The target is a bacterial protein of the C_GCAxxG_C_C family: MSFKDYLGIKDSLIPRLATGFGGGIGRKGSLCGAFTGSIMAIGMKIGRTDPKDKEAVAKVYGKCREFWDQFEKEFGSNVCYNITGFHLDNEEERQKWLASGGMEKCAAIVEKTAQMLCDFFNEIK

The starting binder is a nanobody: QVQLVESGGGLVQAGGSLTLSCVASGRTAIIFVTGWFRQAPGKEREFVAAIAWVGNKTNYADSVKGRFTISRDDAKNTVYLQMNSLKPEETAVYYCAASDRVVIRTDESEYDYWGQGTQVTVSS

Here is the predicted structure of the unmutated complex.
Amino acid sequence: MSFKDYLGIKDSLIPRLATGFGGGIGRKGSLCGAFTGSIMAIGMKIGRTDPKDKEAVAKVYGKCREFWDQFEKEFGSNVCYNITGFHLDNEEERQKWLASGGMEKCAAIVEKTAQMLCDFFNEIK
Amino acid sequence: QVQLVESGGGLVQAGGSLTLSCVASGRTAIIFVTGWFRQAPGKEREFVAAIAWVGNKTNYADSVKGRFTISRDDAKNTVYLQMNSLKPEETAVYYCAASDRVVIRTDESEYDYWGQGTQVTVSS
Repeated sequence: MSFKDYLGIKDSLIPRLATGFGGGIGRKGSLCGAFTGSIMAIGMKIGRTDPKDKEAVAKVYGKCREFWDQFEKEFGSNVCYNITGFHLDNEEERQKWLASGGMEKCAAIVEKTAQMLCDFFNEIK
Repeated sequence: QVQLVESGGGLVQAGGSLTLSCVASGRTAIIFVTGWFRQAPGKEREFVAAIAWVGNKTNYADSVKGRFTISRDDAKNTVYLQMNSLKPEETAVYYCAASDRVVIRTDESEYDYWGQGTQVTVSS
């Protein structure tokens, strides 16, 4: 299997796995998709493939708690509703969120989160 | 780039009211916090009030709590500072400032974008 084939397979799986986390899990306003996406990325980098590998689980949990704290420090909350103030599964409120510039603001949060995650990964040895 | 333009300053009698406006233009989507600072003659610039898009949170300097109100109109990219019961010691140049940090900070070094200022003069 070539390096490109492996990466291609990973790339196609990542969007499918991540889709449901949008809008704080299907627009329910729960954990922010930028945060849950970061948790998935941490798992892809250092997660276990052996269900008996308790050391890998402990390491992943520790890193997730560290990133949780960094995310909350940066954004004040990791809960989509606390960030936006809108119930995005209600169409009238979603339209108000759009009118407030919410799509662009949330995209900027994703962008800032990606930068934080890159720095976070550079600290993992 | 982000540009901020203040308006609404002027001369007012002690006990009077003014409303300041700050209109943002350019890449406004990266602005999460907009605030007001003021600088009286011979003094350092000090924090007055700020409002955040995240959680619609506000913060006020202790000296203005209960008299000043900050609000925003996202459709107009405008933040307002309603100043009531003005005191002569509040004579200053008022500056609008904005930050791409999402949590309100009161240190001016945390704000990257600044307007030119608008003069407020409160007469005795």

Numbering runs sequentially along each chain, with no antibody scheme. The site is mostly helical, mixing the target's hydrophobic F75, I83, A108 and I109 with its charged E104, K105 and K112. The binder's CDR1 lies around K105, CDR2 reaches I83 and T84, and CDR3 meets F75 and K112. All structures and binding outcomes here are computed, and none is measured. Mutations are always in the binder, and the residues they touch are the target's.

The first mutant pairs F32K with G55P. In CDR1, F32 rests against K105, A108 and I109, while in CDR2, G55 makes a backbone hydrogen bond with I83. The predicted consequence is greatly weakened binding, and no reliable pose emerges. Either mutation could be responsible: lysine brings a positive charge up against K105, and proline restricts the backbone and has no amide hydrogen to donate. The starting design remains the running best.

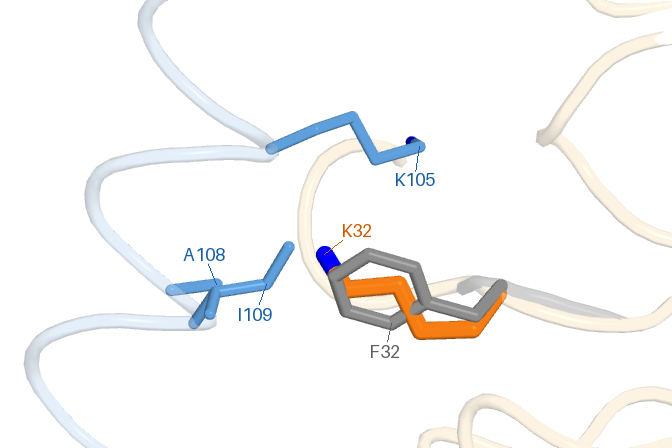
F32K laid onto the earlier design's pose near the target's K105, A108 and I109, with the old side chain gray, the new one orange and target residues blue. The close-ups each come from a single predicted structure, whose polar contacts are dashed; the text goes by what most predictions agree on, which may be fewer bonds.

Next come A29S and D100G. A29 touches E104 and hydrogen-bonds through its backbone to K105, and D100 has a backbone bond to K112. Following these mutations, the binder is expected to bind about as tightly as the running best. S29 stays against E104 but loses the K105 bond. G100 keeps its K112 bond, which needs no side chain, so the aspartate seems to add little. Neither mutation is kept.

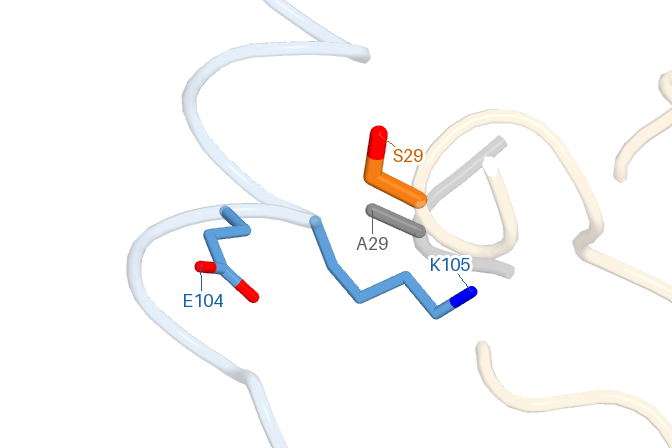
A29S beside the target's E104 and K105.

Another mutant combines A29K, at that spot by E104 and K105, with V102F in CDR3, where valine touches only F75. The predicted hold on the target is tighter. K29 forms a salt bridge with E104 and reaches G101, while F102 spreads across E74, F75, A108, I109 and K112. Elsewhere, the binder's G55 gains a backbone bond with N82, and its D100 loses the one to K112. Charge pairing and broader hydrophobic cover may both help. This becomes the running best.

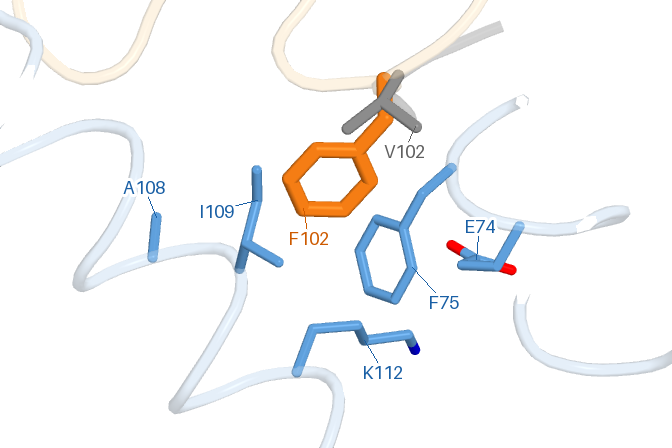
V102F among the target's E74, F75, A108, I109 and K112.

F32A and W53H change two aromatic residues at once. F32 covers K105, A108 and I109, and W53 lies against T84, G102 and K105, with a hydrogen bond to S100. With both mutations, the modelled complex is far less stable, and the binder has no dependable placement. Both replacements are smaller and probably leave hydrophobic surface uncovered, though their effects cannot be separated. The running best stands.

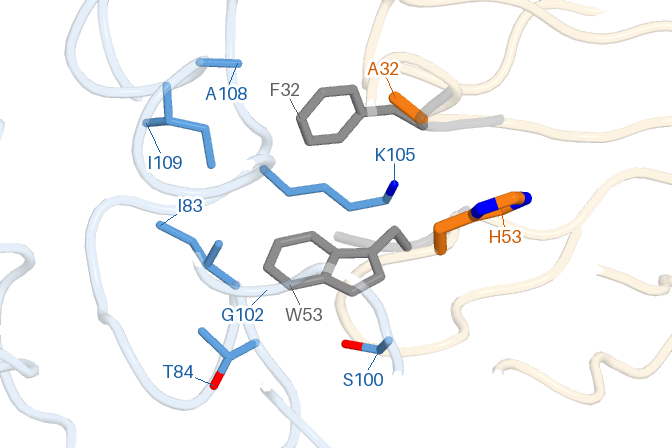
W53H and F32A laid onto the earlier design's pose, near the target's T84, S100, G102, K105, A108 and I109.

Now take G55A with F102P. G55 bonds to the backbones of N82 and I83, and F102 spans the patch from F75 to K112. The computed consequence is weakened binding. A55 retains only the I83 bond, and P102 reaches only F75 and K112. A compact proline probably cannot cover what the phenyl ring did, and the lost bond may add to the cost. Both are dropped.

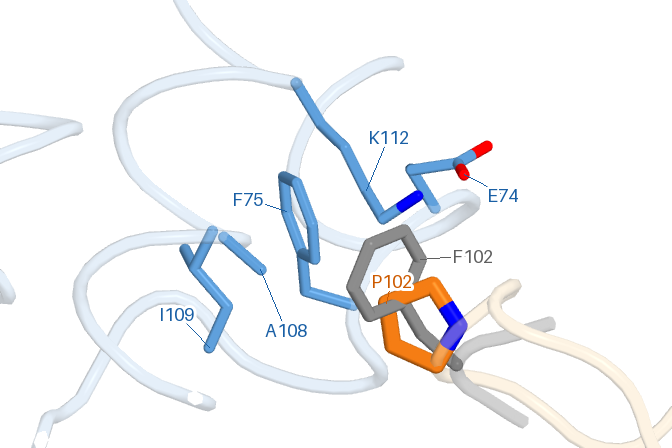
F102P with the target's E74, F75, A108, I109 and K112.

W53Q and G55N both sit in CDR2, replacing the tryptophan against T84, G102 and K105 and the glycine bonded to N82 and I83. This binder is predicted to bind far less tightly, and its pose is uncertain. Both new side chains can form hydrogen bonds, but glutamine lacks the broad face of an indole ring, which may matter more here. The running best is unchanged.

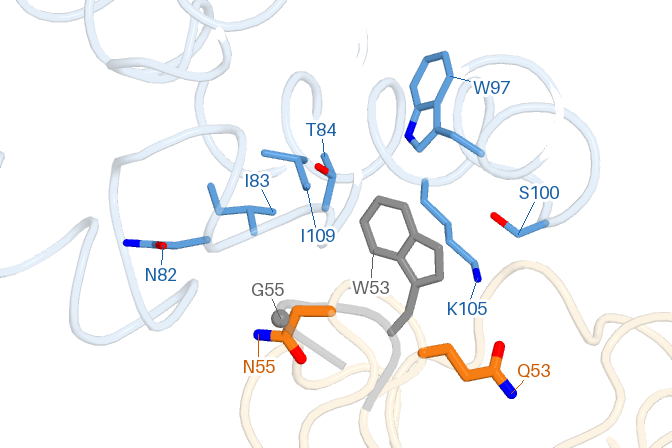
W53Q and G55N near the target's N82, I83, T84, W97, S100 and K105.

The following mutant carries I30V, I31L, F32M and F102S. I30 grazes K105, I31 bonds to it through the backbone, and the two phenylalanines share A108 and I109. The modelled grip is much looser. V30 has no lasting contact, L31 only brushes K105, M32 loses A108, and S102 keeps just F75. The salt bridge from the binder's K29 to E104 also goes. Thinner packing across the site is a likely cause, and the set is discarded.

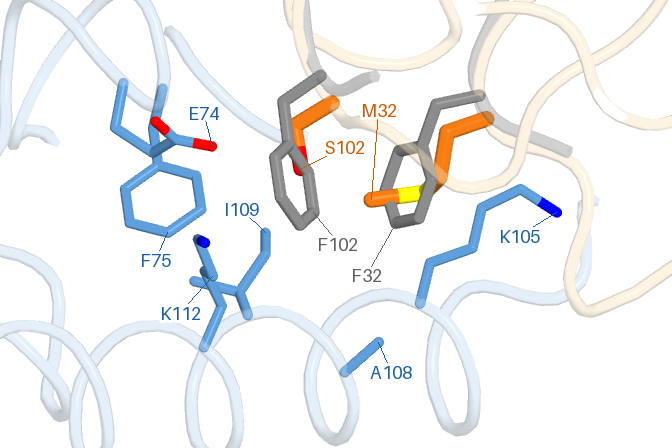
F102S and F32M beside the target's E74, F75, K105, A108, I109 and K112.

W53T and G55L alter the ring lying on T84, G102 and K105 and the backbone partner of N82 and I83. Assuming the binder acquires both, the complex is expected to be far less stable. No convincing pose results. Threonine is probably too short to stand in for tryptophan, and leucine may crowd a close backbone approach. Neither is carried forward.

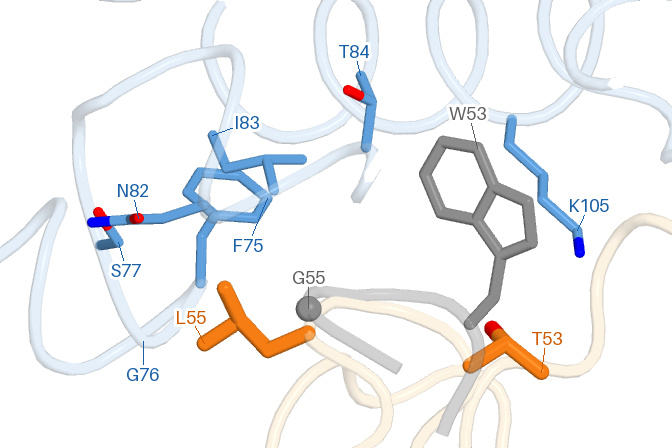
W53T and G55L near the target's F75, N82, I83, T84 and K105.

F102V restores the original valine in place of the ring on E74, F75, A108, I109 and K112. It comes with R105Y, at a CDR3 position with no regular target contact. The predicted consequence is weaker binding. V102 touches only F75 and K112, and the binder's Y105 makes no steady contact either. That points to the lost ring, although an indirect effect of the tyrosine remains possible. The running best keeps its phenylalanine.

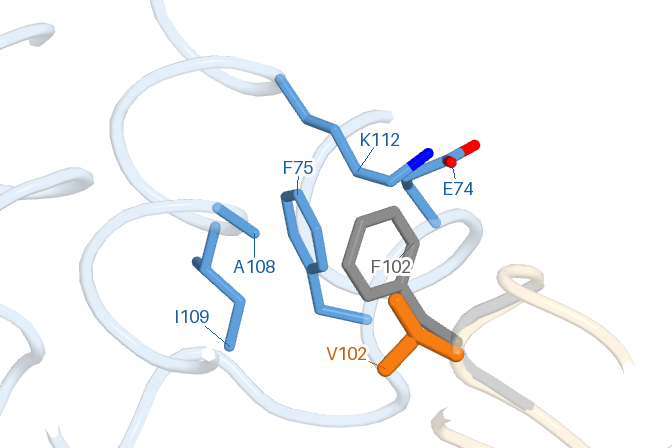
F102V against the target's E74, F75, A108, I109 and K112.

I31V and V54I remove a carbon at one position and add one at another. I31 bonds to K105 through its backbone, and V54 touches only I83. Following the pair, the binder is predicted to bind more tightly. V31 keeps the backbone bond, while I54 extends to F75 and I109 as well as I83. Better filling of that hydrophobic space is the likelier explanation, though neither mutation is tested alone. Both join the running best.

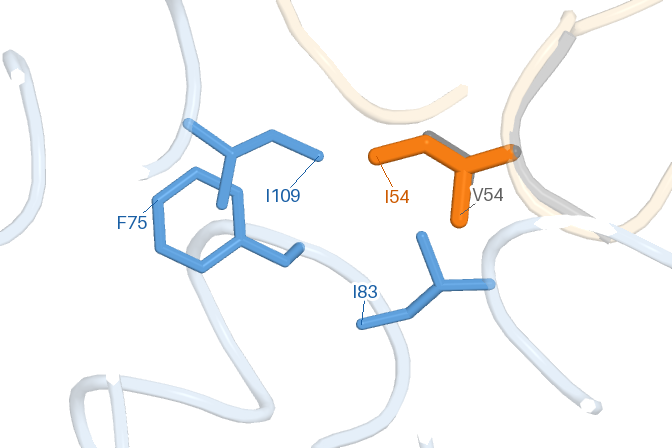
V54I among the target's F75, I83 and I109.

Next are V31G and F102R. V31 supplies a backbone bond to K105, and F102 now sits on E74, F75, I109 and K112. The computed hold is far looser, with no trustworthy pose. Arginine could in principle pair with E74, but it also puts positive charge near K112 and over hydrophobic surface. Glycine may make CDR1 too flexible as well. The mutant is set aside.

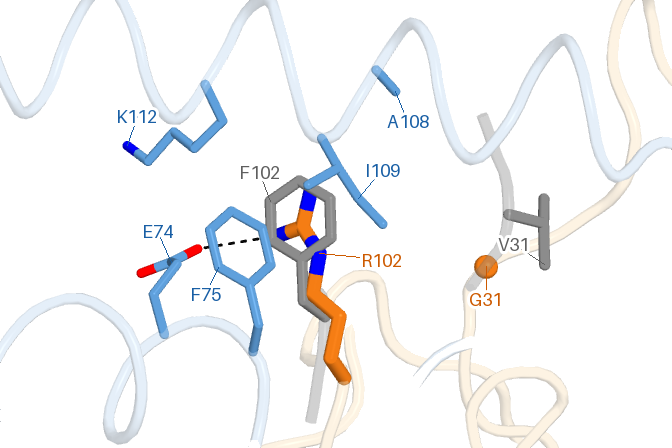
F102R and V31G, shown with the target's E74, F75, A108, I109 and K112.

K29R and F32S both fall in CDR1. K29 touches E104 and has a backbone bond to K105, while F32 covers K105, A108 and I109. With these mutations, the complex is predicted to be much less stable. R29 preserves both contacts, but S32 merely skims K105. The binder's W53 picks up I83, while its I54 loses I109 and its F102 loses E74. Removing the ring at 32 looks like the main cost, perhaps because it also supports nearby packing. The running best stays.

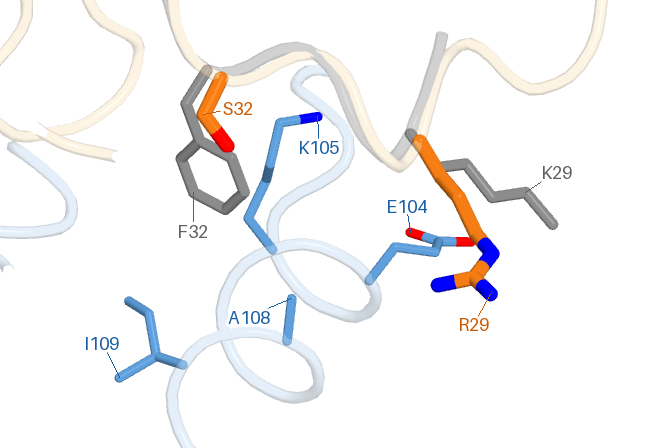
K29R and F32S beside the target's E104, K105, A108 and I109.

I54L and F102H change two residues that share F75 and I109, with I54 also touching I83 and F102 touching E74 and K112. The modelled consequence is sharply weakened binding, and the binder cannot be placed with confidence. Leucine branches differently from isoleucine, and histidine is smaller and more polar than phenylalanine, so either could spoil the fit. Neither is adopted.

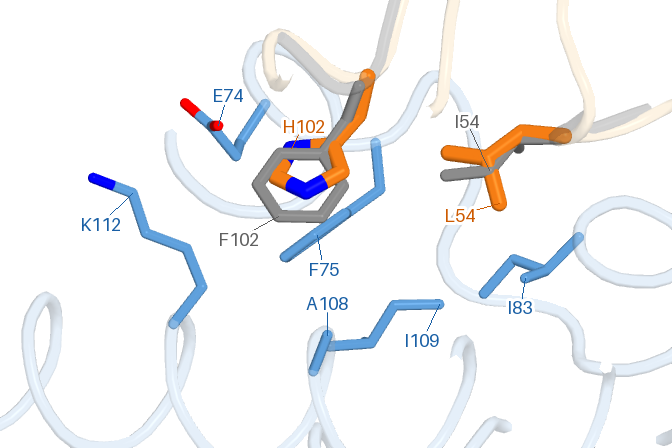
F102H and I54L near the target's E74, F75, I83, A108, I109 and K112.

F32T, G55R, F102H and V103G involve all three loops. F32 lies on K105, A108 and I109, G55 bonds with N82 and I83, and both F102 and V103 touch F75. This binder is expected to bind far less tightly, and it lacks a credible pose. Three hydrophobic side chains shrink or turn polar together, which plausibly strips away much of the packing, but no single mutation can be blamed. The running best carries on.

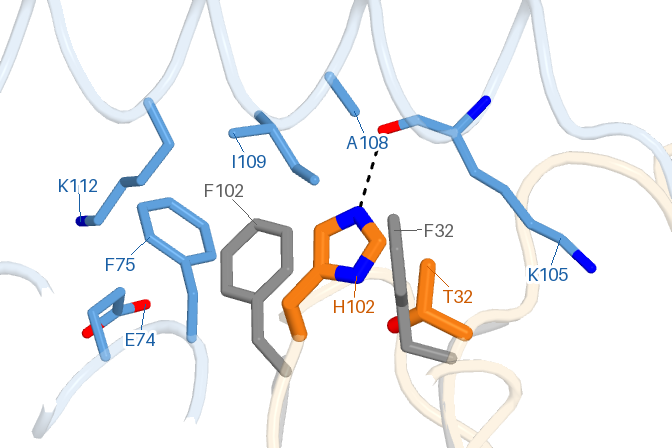
F102H and F32T with the target's E74, F75, K105, A108, I109 and K112.

Another mutant brings T34Y, A52G, V103L and D107S. Of the old residues, only V103 has a steady contact, with F75. The predicted hold is tighter. L103 reaches E74 and G76 as well as F75, while the other three still make no lasting contact. The binder's I30 gains A108, but its V31 loses the K105 bond, its I54 loses I109, and its framework R72 comes near the like-charged K105. Leucine's longer reach may help, though these mixed contacts do not fully explain the gain. All four enter the running best.

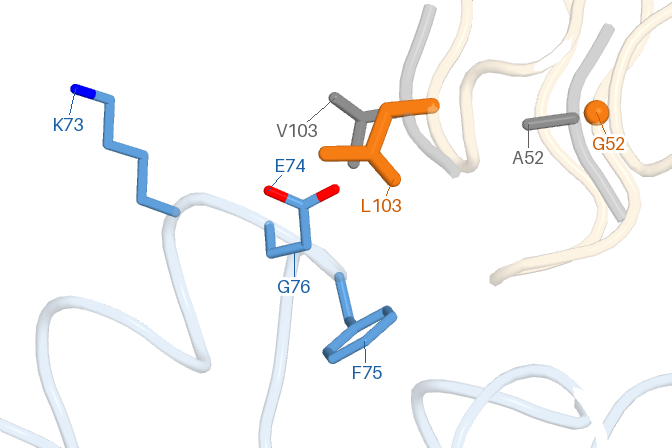
V103L and A52G, shown with the target's K73, E74, F75 and G76.

G55Y and F102Y introduce two tyrosines. G55 bonds with N82 and I83, and F102 now covers F75, A108, I109 and K112. Assuming the binder acquires both, the modelled complex is less stable. Y55 packs against Y81, N82 and G85 but keeps only the I83 backbone bond. Y102 touches E74, F75 and K112, giving up A108 and I109, perhaps because its hydroxyl fits poorly on that nonpolar surface. Neither is kept.

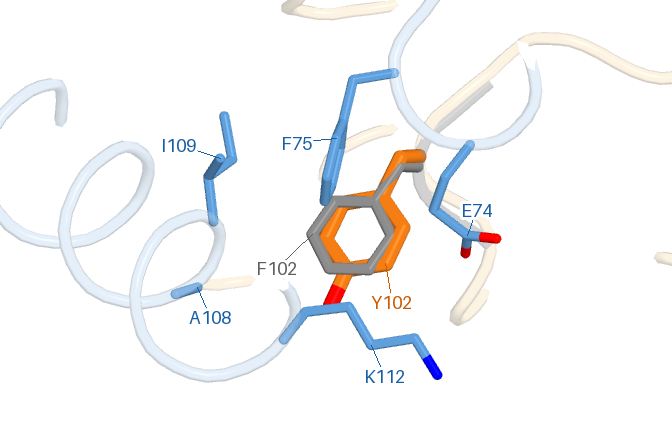
F102Y beside the target's E74, F75, A108, I109 and K112.

The best design overall carries A29K, I31V, T34Y, A52G, V54I, V102F, V103L and D107S. It is predicted to bind far better than the start, with moderate confidence in the modelled interface. Its sequence is: QVQLVESGGGLVQAGGSLTLSCVASGRTKIVFVYGWFRQAPGKEREFVAAIGWIGNKTNYADSVKGRFTISRDDAKNTVYLQMNSLKPEETAVYYCAASDRFLIRTSESEYDYWGQGTQVTVSS

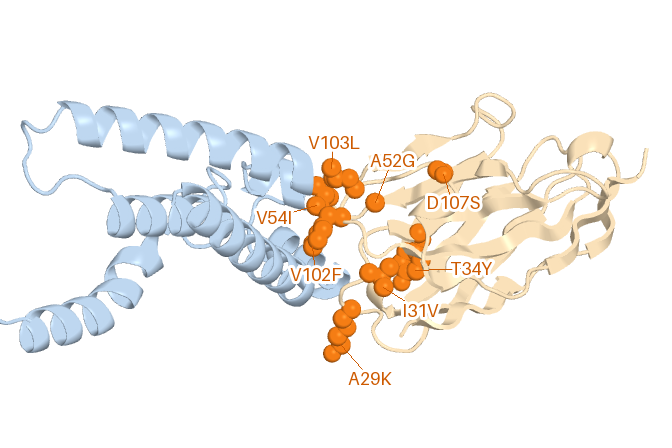
The whole final complex, with the target pale blue, the binder pale orange and side chains that differ from the start as orange spheres.

For this target, the predictions favor broad hydrophobic cover from all three loops. Phenylalanines at binder positions 32 and 102 share the target's A108 and I109, with the first also on K105 and the second on F75 and K112. Tryptophan at 53 lies against T84, W97, G102, K105 and C106 and hydrogen-bonds to S100. Isoleucine at 54 and leucine at 103 add aliphatic packing around F75, and glycine at 55 allows backbone bonds to both N82 and I83. Lysine at 29 suits the neighboring E104, although their salt bridge does not persist in the final model.

The predictions argue against smaller, polar or charged replacements for the three aromatic residues, against even tyrosine at 102, and against replacing G55. Because the mutations always come in groups, these preferences are inferences, best supported at 32 and 102, where many different replacements all accompany weaker predicted binding.